Substitutions in a nanobody modelled against Aliarcobacter Avd

The binder covers a mostly helical surface of Avd, a diversity-generating retroelement protein from Aliarcobacter. This surface mixes leucines, tyrosines and histidines with acidic and basic side chains. The binder is a 122-residue nanobody, and residues are numbered sequentially along each chain, not by an antibody scheme. All structures and outcomes are computational predictions assessed at the interface, not measurements.

Target sequence: MENRYFLIEKKIKDLISYINIYSKHLPKHEKYVLGEKLRRLSYEILELAITVNKKVFKKTDLTQLNIKHEILRQLVEVSYDLGYVDKVQRYHHLSLLIDELGKMIGSWIKKLPKSGEN

Starting binder: QVQLQESGGGLVQAGGSLRLSCAVSGSISSFDYMGWYRQAPGKQREFVASINKYGRTNYRDSVKGRFTISRDNAKNTVYLQMNSLKPEDTAVYYCNAVKLDFSNLDDSYDYWGQGTQVTVSS

Each variant is made from, and compared with, the template: the best design so far, initially the starting binder. All substitutions are in the binder.

1. Consider leucine 105 to methionine, in CDR3, where the leucine rests against target Tyr18 and Ile21. The substitution makes little difference to predicted binding. Met105 meets the same two residues, which suggests that one medium-sized hydrophobic side chain can stand in for the other.

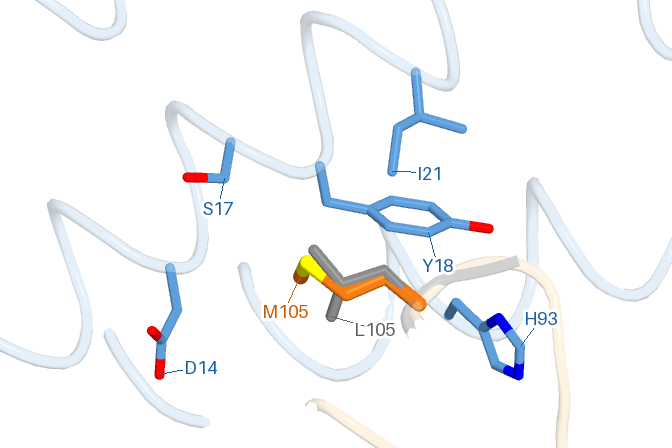
Leucine 105 to methionine, with the old side chain in gray, the new one in orange, and target residues including Tyr18, Ile21 and His93 in blue. Each close-up shows one of several predicted models, with close polar atoms joined by dashes; only those that persist from model to model count as bonds in the text.

2. This variant combines asparagine 52 to glutamine with leucine 105 to methionine. Asn52, in CDR2, hydrogen-bonds to target Asp99, while Leu105 lies against target Tyr18 and Ile21. Compared with the template, the variant shows a large loss of predicted affinity. It cannot be placed reliably on the target. Since Met105 alone is tolerated, suspicion falls on Gln52.

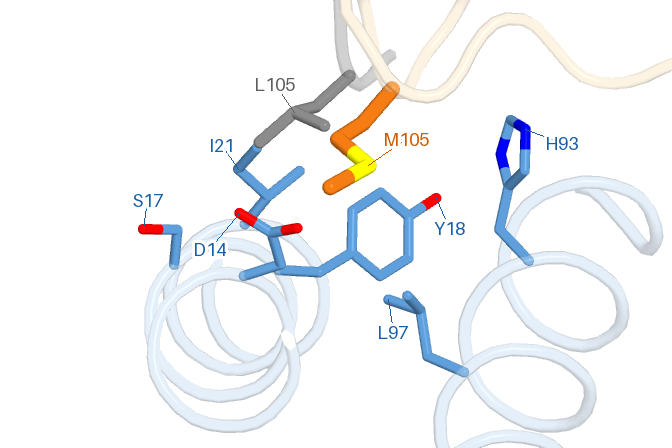
Leucine 105 to methionine, shown with target Tyr18, Ile21, His93 and Leu97.

3. Tyrosine 33 to glycine accompanies tyrosine 54 to aspartate. Tyr33, in CDR1, contacts target His92 and His93, and Tyr54, in CDR2, lies across target Leu96, Asp99, Glu100 and Lys103. Modelling suggests that the binder loses much of its affinity, and no dependable binding arrangement emerges. Removing two rings and putting a carboxylate near two target acids could both be costly, but the effects are not separated.

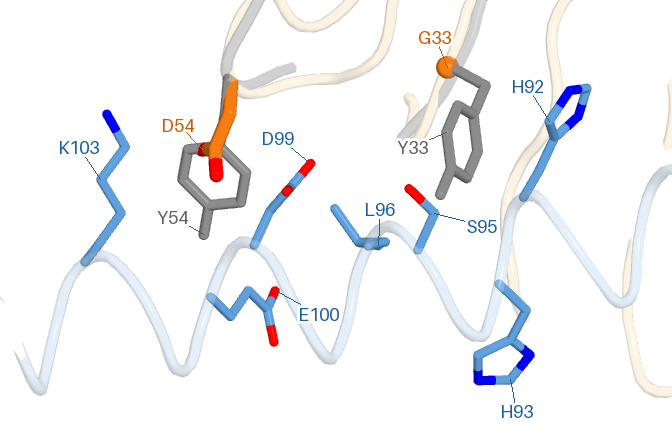
Tyrosine 33 to glycine and tyrosine 54 to aspartate, overlaid on the template's pose near target His92, His93, Leu96, Asp99 and Glu100.

4. Asparagine 52 to glutamine, made alone, lengthens the amide side chain that hydrogen-bonds to target Asp99. It is predicted to leave a far poorer binder, whose position on the target is uncertain. This substitution is therefore enough to account for variant 2. In this template, the extra methylene may be hard to fit without disturbing neighbouring contacts.

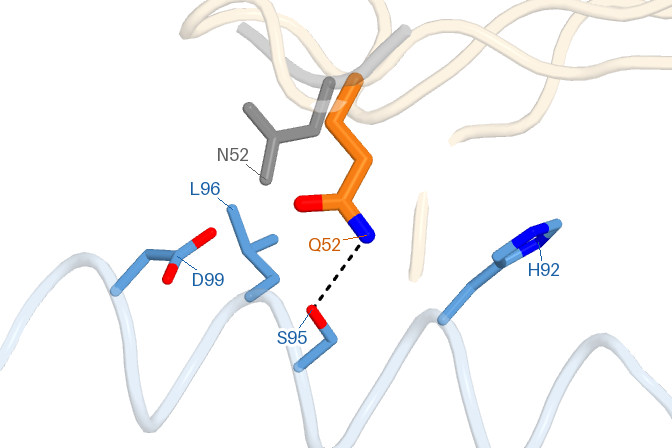
Asparagine 52 to glutamine, beside target His92, Ser95, Leu96 and Asp99.

5. Tyrosine 54 to arginine is paired with aspartate 106 to tyrosine. Tyr54 covers target Leu96, Asp99, Glu100 and Lys103, while Asp106, in CDR3, touches target Ile21 and forms a salt bridge with target Arg90. The modelled interaction is much weaker than the template's, with no well-defined complex. Loss of the ring's packing, the salt bridge or both may be responsible.

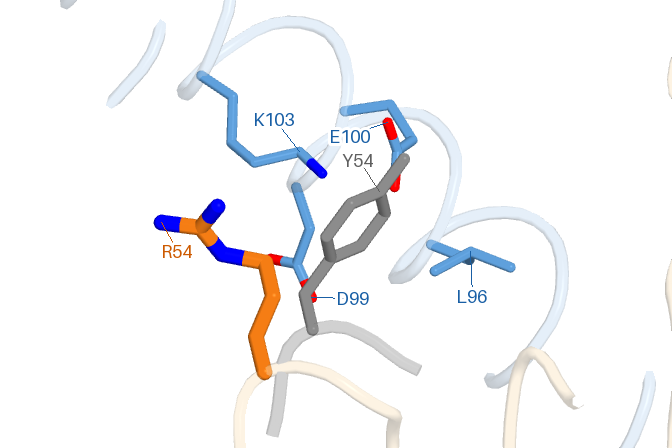
Tyrosine 54 to arginine, with target Leu96, Asp99, Glu100 and Lys103.

6. Take tyrosine 33 to proline together with aspartate 110 to serine. Tyr33 sits against target His92 and His93, whereas Asp110, in CDR3, has no consistent target partner. The pair is predicted to hurt binding severely, and the new contacts cannot be assigned. Proline removes the aromatic ring and may distort CDR1, although an indirect effect of Ser110 cannot be excluded.

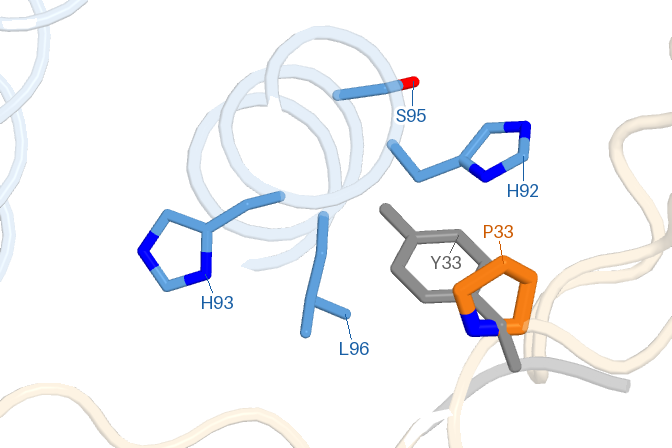
Tyrosine 33 to proline, near target His92, His93, Ser95 and Leu96.

7. Asparagine 58 to threonine alters a CDR2 residue that only grazes target Tyr80, Tyr91 and His92. Relative to the template, the variant shows a large gain in predicted affinity and becomes the new template. Thr58 nestles against target Tyr80 and Tyr91, the backbone of binder Tyr59 gains a hydrogen bond to target Tyr80, and binder Phe102 reaches target Leu96. Threonine's methyl group probably suits the two rings better than a polar amide does, and its branched shape may steady the adjoining backbone.

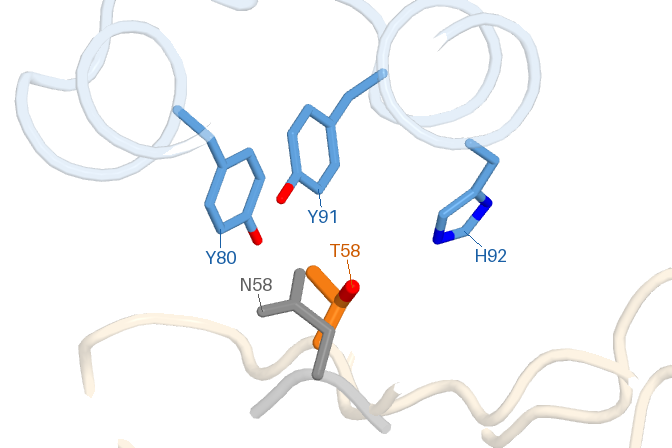
Asparagine 58 to threonine, with target Tyr80, Tyr91 and His92.

8. Aspartate 32 to tyrosine, in CDR1, comes with asparagine 52 to glycine. Both original residues touch target Leu96 in this template, and Asn52 also hydrogen-bonds to target Asp99. Modelling indicates a steep loss of affinity and yields no trustworthy placement. Glycine cannot make the side-chain hydrogen bond and tyrosine may crowd the interface, so either could contribute.

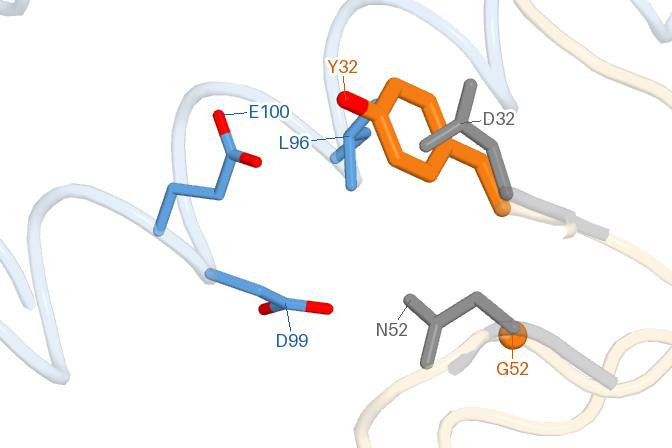
Aspartate 32 to tyrosine and asparagine 52 to glycine, near target Leu96, Asp99 and Glu100.

9. Threonine 57 to leucine changes a CDR2 residue with no persistent target contact. The result is predicted to be about as good a binder as the template, which is kept. Leu57 likewise finds no partner, which probably explains the tolerance, although binder Phe102 loses its contact with target Leu97.

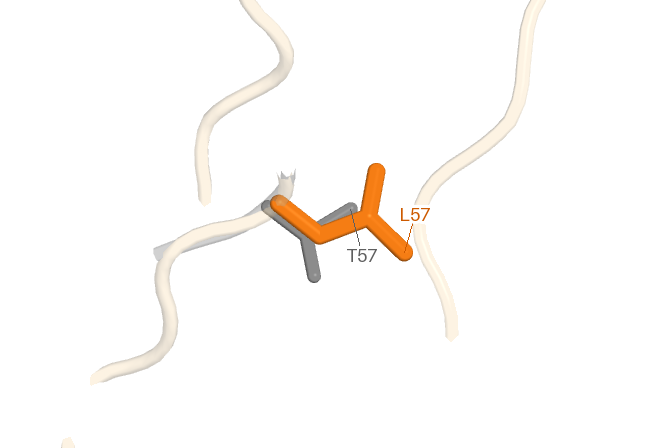
Threonine 57 to leucine, with no target residue close enough to draw.

10. Phenylalanine 102 to histidine and leucine 105 to serine both make CDR3 more polar. Phe102 leans on target Leu96 and Leu97. Leu105 contacts target Tyr18 and Ile21, and its backbone hydrogen-bonds to target His93. The computed interaction keeps roughly its strength, and the template stands. The hydrophobic packing at both positions disappears, but both new residues make backbone hydrogen bonds to target His93. Binder Asp106 gains a hydrogen bond to target Tyr18, and at target His92, binder Ser50 gains packing while binder Tyr33 loses a hydrogen bond. The added contacts may offset those lost.

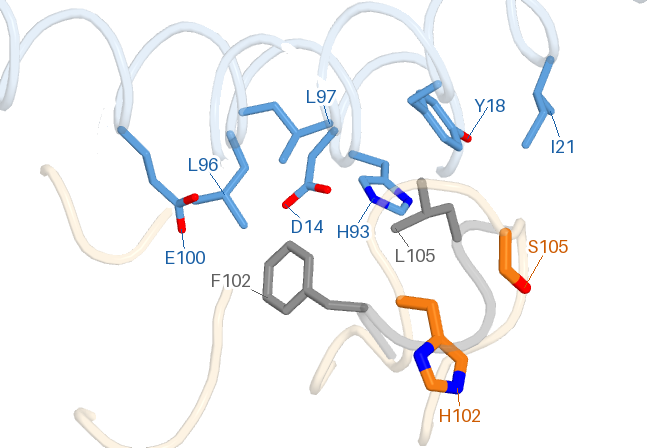
Phenylalanine 102 to histidine and leucine 105 to serine, with target Tyr18, Ile21, His93, Leu96 and Leu97.

11. Consider tyrosine 109 to threonine, at a CDR3 position that does not steadily engage the target. Predicted binding is essentially unchanged, and the substitution is not kept. Thr109 makes no regular contact either, so the ring appears dispensable. Elsewhere, binder Ser50 gains packing against target His92, and binder Tyr33 loses its hydrogen bond to that residue's backbone.

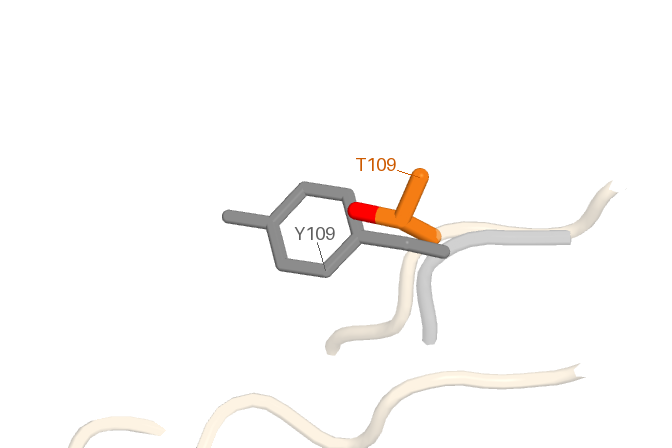
Tyrosine 109 to threonine, with no target residue within drawing range.

12. Aspartate 107 to glycine removes a CDR3 side chain at a position that lightly brushes target His93. Against the template, the variant shows a loss of predicted affinity and is set aside. The binder sits differently on the target, with Gly107 just reaching target Tyr18 and Ile21. Such faint contacts do not explain the loss, though glycine may loosen the loop.

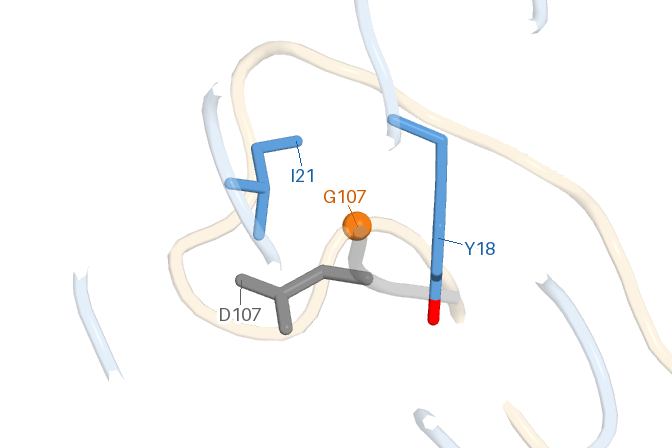
Aspartate 107 to glycine, with the template overlaid on the variant's pose near target Tyr18 and Ile21.

13. Threonine 58 to serine deletes a methyl group from the residue lodged against target Tyr80 and Tyr91. Modelling suggests a large loss of affinity, so Thr58 stays. Ser58 only skims target Tyr91 and His92, and the backbone hydrogen bond from binder Tyr59 to target Tyr80 is gone. Because serine keeps the hydroxyl, the methyl branch is probably what sets threonine above both serine and asparagine.

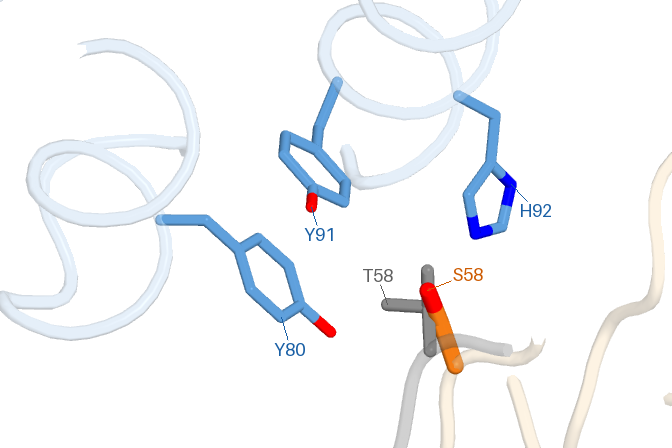
Threonine 58 to serine, beside target Tyr80, Tyr91 and His92.

14. Tyrosine 33 to glutamine replaces a residue that lies against target His92 and hydrogen-bonds to its backbone. This is predicted to leave a comparable binder, and the template is retained. Gln33 also contacts and hydrogen-bonds to target His92, suggesting that a long polar side chain can do the ring's job here.

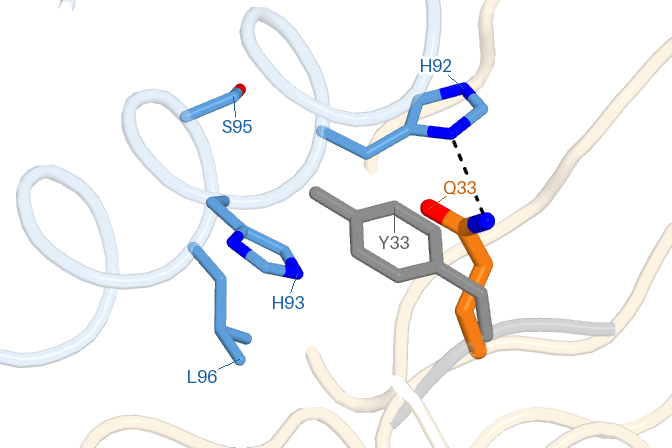
Tyrosine 33 to glutamine, with target His92, His93, Ser95 and Leu96.

15. Asparagine 52 to glutamine and leucine 105 to methionine are now combined on the Thr58 template. Asn52 touches target Leu96 and hydrogen-bonds to target Asp99, while Leu105 meets target Tyr18 and Ile21 and makes a backbone hydrogen bond to target His93. The modelled interaction gains strength, and this variant becomes the template. Gln52 keeps both contacts and adds packing against target Asp99. Met105 lies against target Tyr18, His93 and Leu97, with backbone hydrogen bonds to the first two. Binder Asp101 gains a backbone hydrogen bond to target His93, while binder Tyr54 loses contact with target Asp99. Neither substitution can be credited alone. The same pair fares far worse in variant 2, which differs only at position 58, so Thr58 may anchor the binder in a way that accommodates the longer side chains.

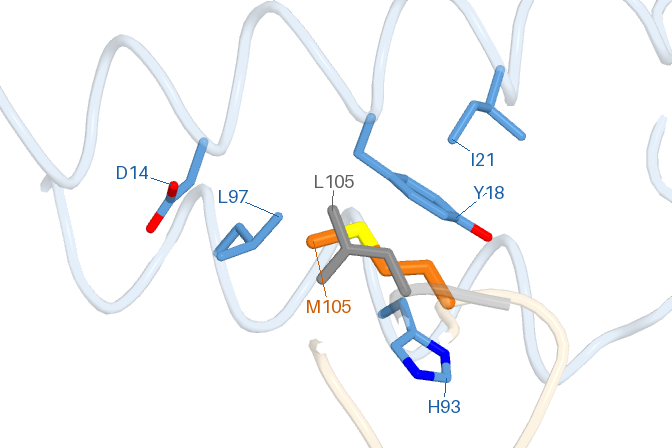
Leucine 105 to methionine, near target Tyr18, Ile21, His93 and Leu97.

16. Take valine 98 to alanine, at a CDR3 position without a stable target contact. It has little effect on predicted binding and is not carried forward. Ala98 also lacks a steady partner, which may explain the result. Binder Arg56 trades packing against target Arg73 and Asp99 for contact with target Ser95 and a hydrogen bond to target Tyr91.

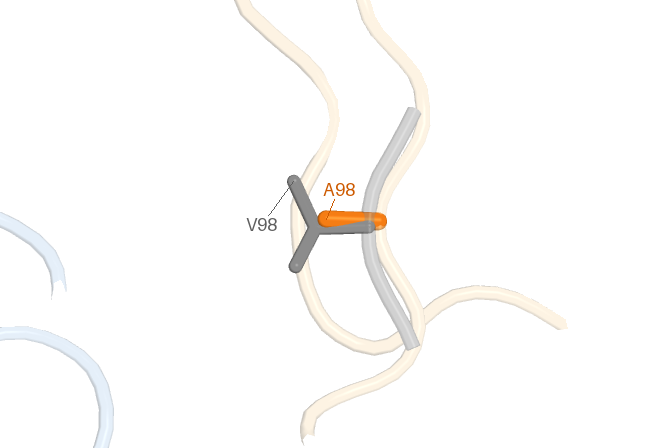
Valine 98 to alanine, with no target residue near enough to show.

The best design overall is variant 15, which carries Gln52, Thr58 and Met105. It is predicted to bind far better than the starting binder, and its interface is modelled with confidence.

Final binder: QVQLQESGGGLVQAGGSLRLSCAVSGSISSFDYMGWYRQAPGKQREFVASIQKYGRTTYRDSVKGRFTISRDNAKNTVYLQMNSLKPEDTAVYYCNAVKLDFSNMDDSYDYWGQGTQVTVSS

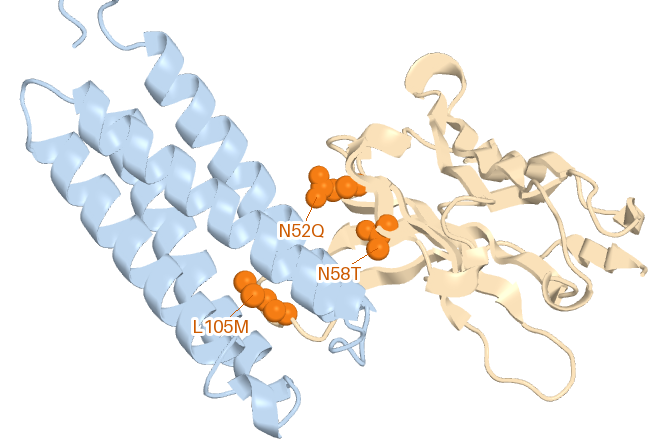
The whole final complex, with the target in pale blue, the binder in pale orange, and side chains that differ from the start as orange spheres.

The predictions most clearly favor threonine at binder position 58, a small branched side chain that fits against target Tyr80 and Tyr91. They also favor an amide at position 52 to hydrogen-bond with target Asp99, although glutamine succeeds only in the design that also has Thr58 and Met105. Binder Asp32, Lys53, Tyr54, Leu100 and Phe102 surround target Leu96, and binder Lys53, Arg56 and Asp106 form salt bridges with target Glu100, Asp99 and Arg90, respectively; none of these positions is tested singly. Position 33 accepts tyrosine or glutamine against target His92. CDR3 holds target His93 through backbone hydrogen bonds and tolerates polar residues at 102 and 105, while the substitutions away from the interface, at 57, 98 and 109, offer no gain.

The predictions disfavor serine or asparagine at binder position 58, glutamine at 52 without Thr58, and glycine at 107. On the less direct evidence of paired substitutions, they also argue against glycine or proline at 33, a charged residue at 54, glycine at 52, and tyrosine at 32 or 106.